# Refining a minibinder against a Traorella DUF1934 protein

The target was a DUF1934 family protein from Traorella, possibly a single domain of it. The site lay mostly on β-strands, where hydrophobic and aromatic side chains sat among many acidic ones, and extended onto nearby loops.

Target sequence: MKYKVLVKQKNLNTKEEDLLCNEILELERNVYDFHFSFEEKKPFNGKVEIKGNESNCTISRNAENKSTLNFVLKQKTKGQIESEYGMMEIDLYTRHYDQKKESIVLIYDVMHEEEVIESYRMSIKIKKVV

Starting binder, 74 residues: MRRRTRRERREARRSVRALKAAFAHGRRIRREARELYAAGELTPEEFAERMREAGYLGGINFETPHRLLEEARR

Here is the predicted structure of the unmutated complex.
Amino acid sequence: MKYKVLVKQKNLNTKEEDLLCNEILELERNVYDFHFSFEEKKPFNGKVEIKGNESNCTISRNAENKSTLNFVLKQKTKGQIESEYGMMEIDLYTRHYDQKKESIVLIYDVMHEEEVIESYRMSIKIKKVV
Amino acid sequence: MRRRTRRERREARRSVRALKAAFAHGRRIRREARELYAAGELTPEEFAERMREAGYLGGINFETPHRLLEEARR
Repeated sequence: MKYKVLVKQKNLNTKEEDLLCNEILELERNVYDFHFSFEEKKPFNGKVEIKGNESNCTISRNAENKSTLNFVLKQKTKGQIESEYGMMEIDLYTRHYDQKKESIVLIYDVMHEEEVIESYRMSIKIKKVV
Repeated sequence: MRRRTRRERREARRSVRALKAAFAHGRRIRREARELYAAGELTPEEFAERMREAGYLGGINFETPHRLLEEARR
């Protein structure tokens, strides 16, 4: 099925907001399950994959580096970055994960050594297109 | 729940500072690149290179933090 997909991410420390996707995409969606991919806007050449369910979300980016961020509401999880220097892990903490019929809101912290490094709010809107 | 040694606390503080600095560095590069690109002072290719250095997804600079952490651990 085709859906209008709008993905935004706000850096909560600086208030800077980025529009990551505003496209009509073919995607799978069952009640709470969603899975879609998009190419980053030019001049970038990465591909982003976002998938999730009622309580979990995974965001992957494949470009010069490969990263995978896992989110589980109110749990500390791992993000993994593969690069020419090897694998690096970061800690993530999901403060908020709210899925509604046409939207998902995710608020998370990037953590290291039990300290919050940076915080983000991601908003995903998914509206069916006839 | 073991208490950390003084050495372990010092190392933890150093790595936290390094990672925070890497994220701040990425934010500065991103802001500058956006300003220059909007002003017509960067080609799309130059803009993309600067944004790669700064990180793309949510302002996270995975490459720069990784390099800085490895340099700090030497």

All structures and outcomes here were computed, so every statement about binding is a prediction rather than a measurement. Each candidate was made from, and compared with, the working design, meaning the best one so far. Substituted residues always belong to the binder, and the partners they touch to the target.

## 1. A12L/G58I/F62Y

A12 in helix 1 touched target E113, loop residue G58 grazed Q9 and Y120, and F62 in helix 3 rested on L69, I81 and I90. The candidate ranked lower. L12 kept its partner and I58 only brushed Y108, while Y62 had no stable contact. A hydroxyl may have suited that hydrophobic patch poorly, though it was not tested alone.

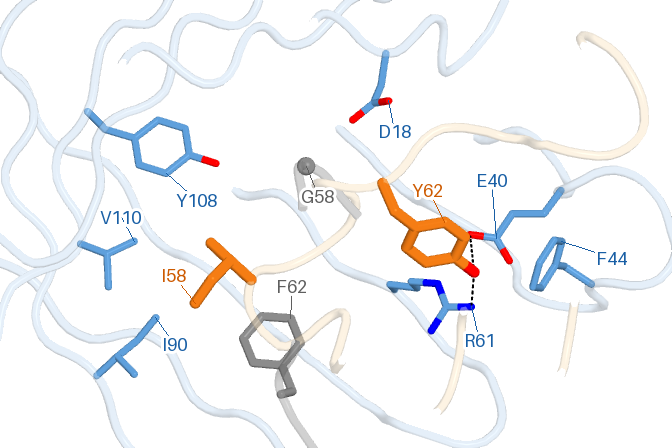
F62Y and G58I near target I90, Y108 and V110, with the old binder overlaid on the new pose (old side chains gray, new orange, target residues blue). Here and below, any dashes link polar atoms that lie close in one sampled model; the text follows the consensus of the predictions, so the two can differ.

## 2. A12M/F23L

In helix 1, A12 lay against target E113, and F23 against I117 and E118. Predicted affinity was far lower. No reliable pose emerged, so blaming the lost aromatic ring remained a guess.

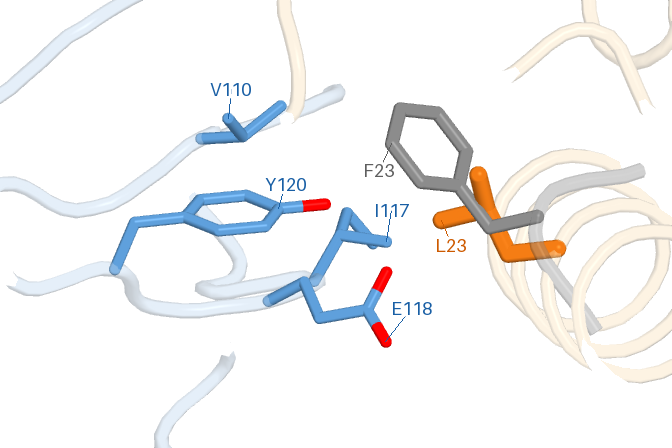
F23L beside target V110, I117, E118 and Y120.

## 3. K20W/P44F/Y56M

K20 in helix 1 leaned on target I117, P44 in helix 2 skimmed P43, and loop residue Y56 had no consistent partner. The modelled interaction became much weaker. The binder could not be placed with confidence, leaving no contacts to explain why.

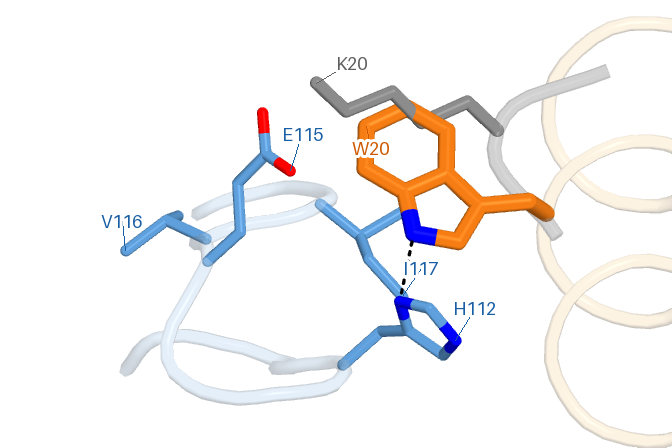
K20W near target E115, V116 and I117.

## 4. A12L/V16W/Y56I

A12 touched target E113, V16 in the same helix sat against H112, E113 and E115, and Y56 was unengaged. The predicted effect was negative. W16 reached H112, E115 and I117, and I56 found L20 and F44, but the pose shifted. L12 lost contact, as did binder R4, S15 and K20 with their respective partners E113, H112 and I117. Tryptophan's bulk plausibly displaced helix 1.

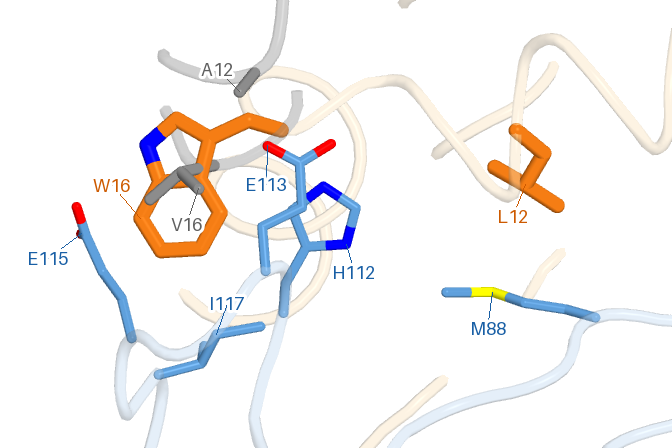
V16W and A12L by target H112, E113, E115 and I117.

## 5. R34K/G59Y

R34 in helix 1 formed salt bridges with target E16 and D18, while loop residue G59 hardly reached Y120. This candidate was predicted to bind more tightly and became the working design. K34 kept both bridges. Y59 settled against L20, V48, I59 and R61 and hydrogen-bonded to E40 and R61. The added loop packing probably helped, although the two substitutions were not separated.

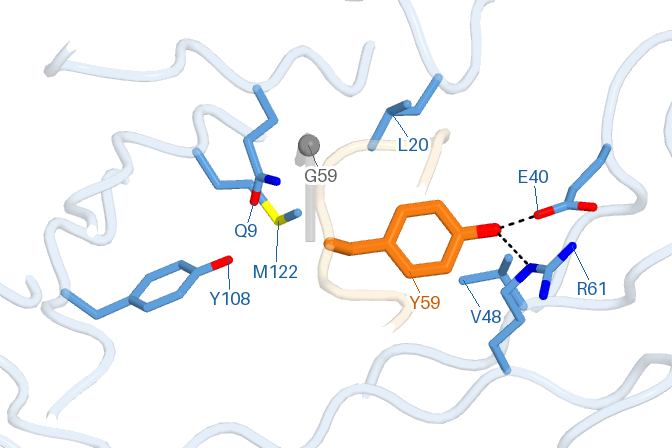
G59Y among target L20, E40, V48 and R61, with the old binder overlaid on the new pose.

## 6. K20R/Y59R/F62R

K20 touched target I117, Y59 occupied the patch around V48 and R61, and F62 covered I81, I90 and V110. Predicted affinity fell. R20 formed a salt bridge with E115 and a hydrogen bond to the V116 backbone, but R59 made only glancing contacts and R62 no lasting ones. Charged side chains likely fitted these largely nonpolar patches badly, despite the target's many acids.

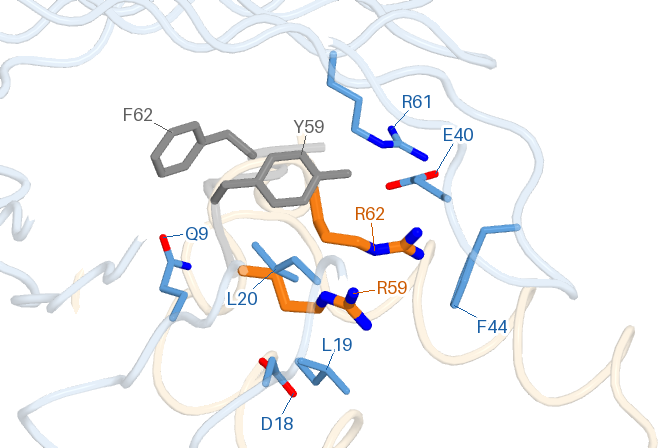
Y59R and F62R with target L20, E40, F44 and R61.

## 7. R4M/S15N/V16E

R4, near the N-terminus, paired with target E113, S15 hydrogen-bonded to H112, and V16 touched H112, E113 and E115. The candidate ranked far lower, with no trustworthy pose. Removing a positive charge and adding a negative one near two target glutamates may have caused repulsion.

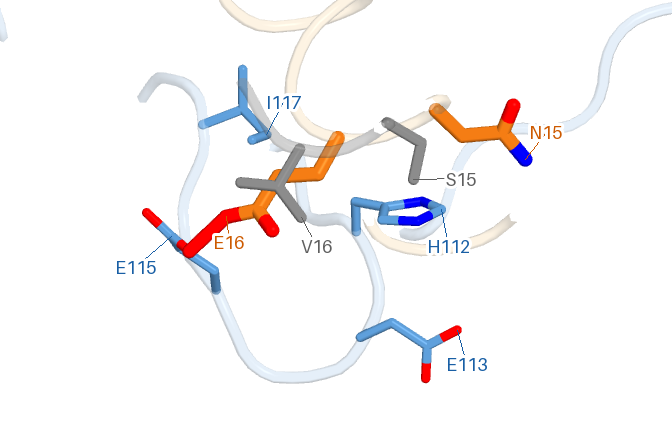
V16E and S15N near target H112, E113 and E115.

## 8. R4K/F23I/I60L

R4 bridged to target E113, F23 covered I117 and E118, and loop residue I60 touched L69 and Y108. The modelled interaction weakened. K4 preserved the bridge, but I23 held only I117 and L60 disengaged. Side-chain shape seemed to matter beyond hydrophobicity alone.

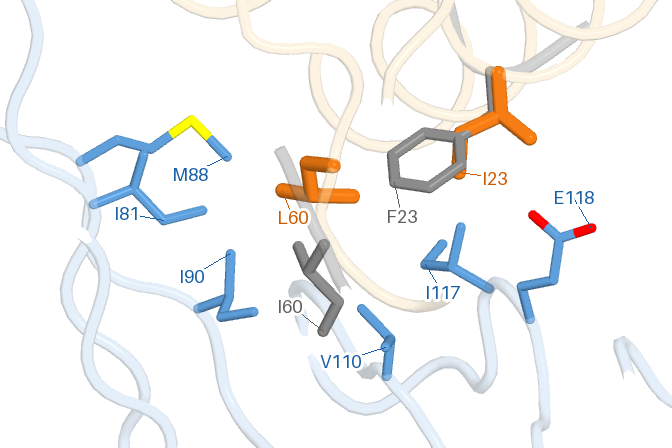
I60L and F23I with target V110, I117 and E118, the old binder overlaid on the new pose.

## 9. G58I/Y59G/I60A

G58 made a backbone hydrogen bond to target Q9, Y59 lay around V48 and R61, and I60 met L69 and Y108. Predicted affinity was essentially unchanged, and the working design stayed. I58 packed against L20 and M122, perhaps offsetting the contacts that G59 and A60 largely gave up.

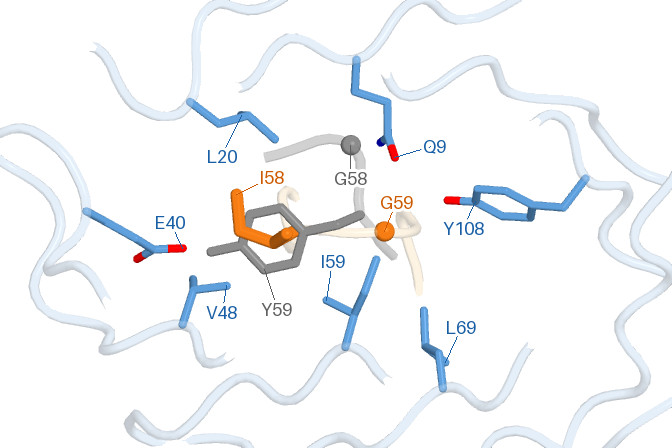
Y59G and G58I among target Q9, L20, V48 and Y108.

## 10. V16S/F23H/R67I

V16 sat by target H112, E113 and E115, F23 by I117 and E118, and R67 in helix 3 on Y85. The predicted effect was strongly negative. There was no dependable pose to inspect, but making two hydrophobic contacts polar could have loosened helix 1.

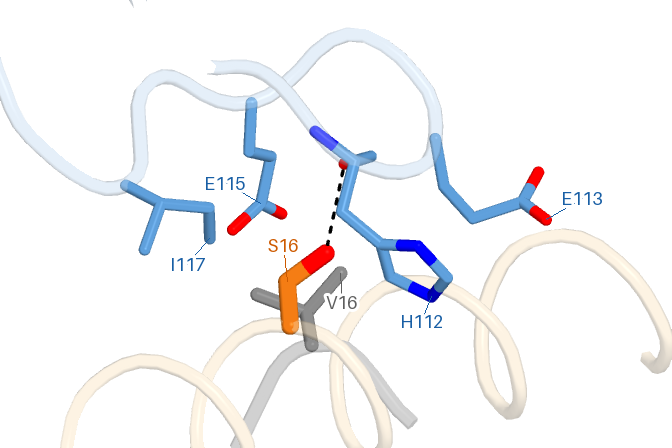
V16S beside target H112, E113 and E115.

## 11. F23L/L57F/E70Q

F23 lay on target I117 and E118, loop residue L57 touched E40, and E70 in helix 3 grazed Y85. The candidate was predicted to bind more weakly. F57 added F44 and R61, and Q70 hydrogen-bonded to the Y85 backbone, yet L23 scarcely reached its partners. That loss apparently outweighed the gains.

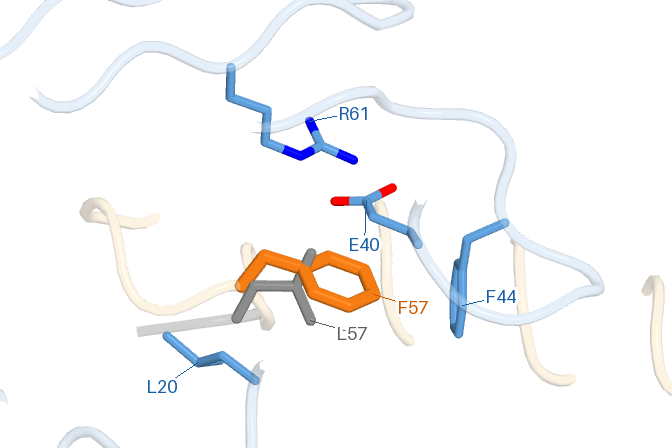
L57F near target L20, E40, F44 and R61.

## 12. V16N/L19T/Y56R

V16 contacted target H112, E113 and E115, L19 a turn later met H112 and I117, and Y56 now rested on F44. Predicted affinity dropped sharply, and the pose was uncertain. All three replacements were more polar, which may have undermined the packing.

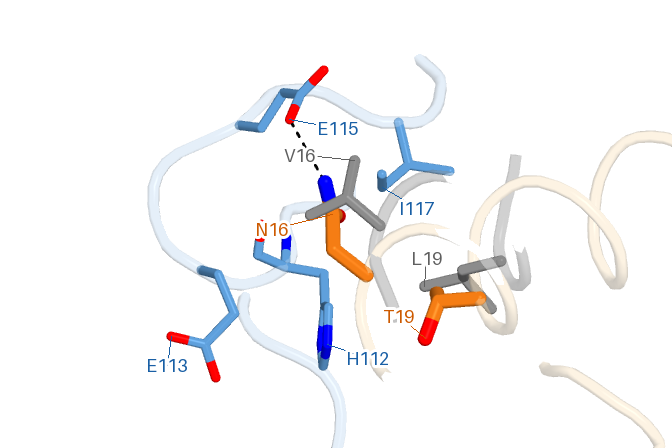
V16N and L19T by target H112, E115 and I117.

## 13. K34R/L57P/Y59G

K34 paired with target E16 and D18, L57 touched E40, and Y59 filled the patch around V48 and R61. The modelled interaction grew stronger, and all three substitutions were carried forward, reversing those of candidate 5. R34 bridged to D18, P57 met L20, E40 and R61, and the G59 backbone hydrogen-bonded to Y108. Rigid proline and flexible glycine may together have seated the loop without needing the tyrosine.

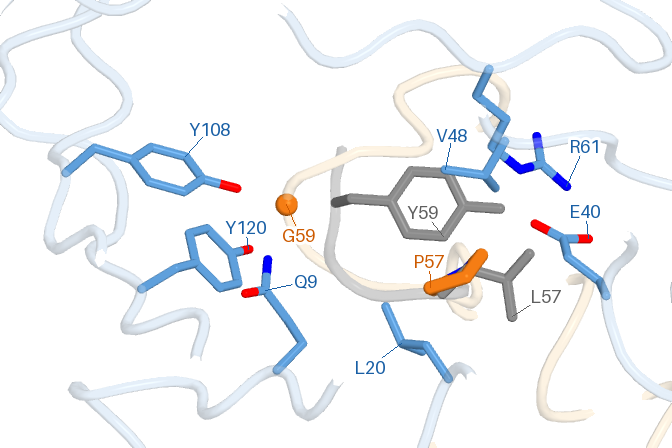
Y59G and L57P among target L20, E40, R61 and Y108.

## 14. Y56W/P57L/F62M

Y56 touched target D18 and F44, P57 met L20, E40 and R61, and F62 covered L69, I81, I90 and V110. This one ranked lower. W56 lost steady contact, L57 moved to Q9 and Y120, and M62 retained only I81. Binder G58 also lost its bond to Q9. A rearranged loop and thinner hydrophobic packing were both plausible causes.

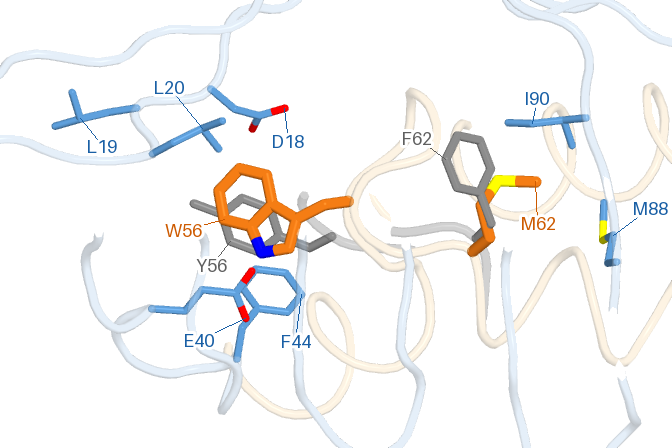
Y56W and F62M with target D18, F44, M88 and I90.

## 15. R30I/Y56F/R67Q

R30 in helix 1 bridged to target E16 and D18, Y56 touched D18 and F44, and R67 lay on Y85. Binding was predicted to be much weaker. None of the new residues held a contact, and binder G58 and G59 lost their backbone hydrogen bonds. Removing several supports at once probably unseated the loop.

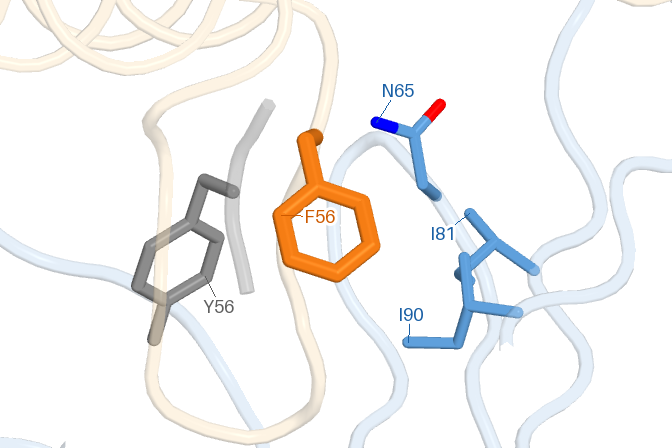
Y56F with target N65, I81 and I90, the old binder overlaid on the new pose.

## 16. R52W/G58L/H66V

R52 in helix 2 brushed target P43 and F44, and the G58 backbone bonded to Q9. H66 in helix 3 hydrogen-bonded to S83 and touched Y85, M87 and M88. Predicted affinity was higher, making this the working design. L58 kept the Q9 bond and nestled against Q9 to N11, E16 to D18 and Y120, packing that isoleucine had not achieved earlier. V66 met the hydrophobic I81, M88 and I90, while W52 stayed peripheral. L58 and V66 were the likelier contributors, but neither was isolated.

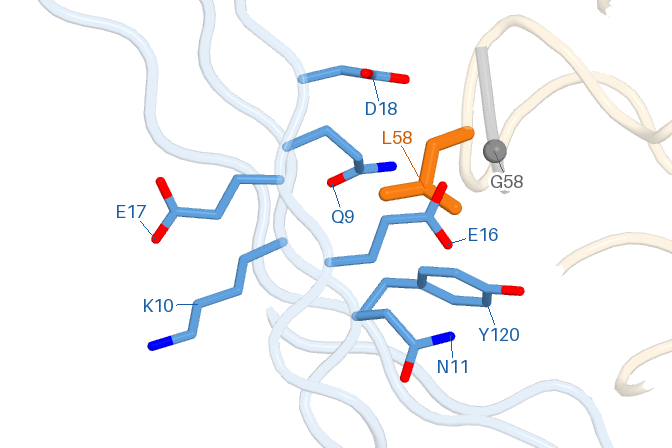
G58L among target Q9, N11, E16, D18 and Y120.

## What the predictions favored

Candidate 16 was the best overall and ranked far above the start, differing from it by R52W/L57P/G58L/H66V.

Final binder: MRRRTRRERREARRSVRALKAAFAHGRRIRREARELYAAGELTPEEFAERMWEAGYPLGINFETPVRLLEEARR

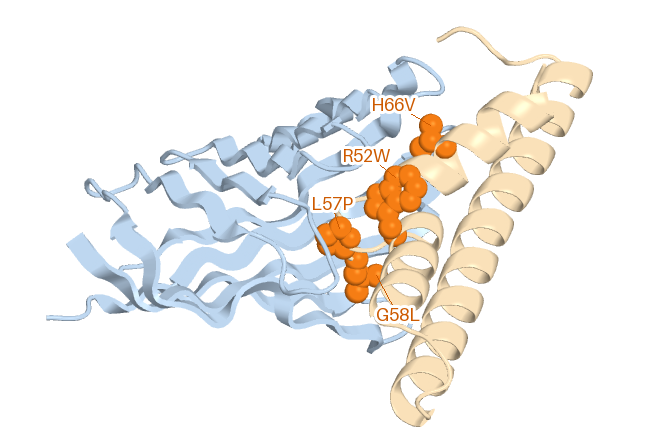
The final complex, with the target pale blue, the binder pale orange and side chains that differ from the start as orange spheres.

Because substitutions always came in groups, these preferences are inferences. On binder helix 1, the predictions favored compact hydrophobic V16 and L19 and aromatic F23 along the target's H112 to E118 stretch. Binder R4, R27, R30 and R34 supplied positive charge opposite target E113, E118, E16 and D18.

The binder loop did best with Y56 on target F44, proline at 57, leucine at 58, glycine at 59 and isoleucine at 60, its backbone bonding to target Q9 and Y108. On helix 3, F62 and V66 suited the hydrophobic surface around target I90.

The changes to avoid were those seen in lower-ranking candidates: polar, acidic or bulky residues at binder position 16, any tested replacement of F23 or F62, and stripping away the R30, Y56 and R67 contacts together.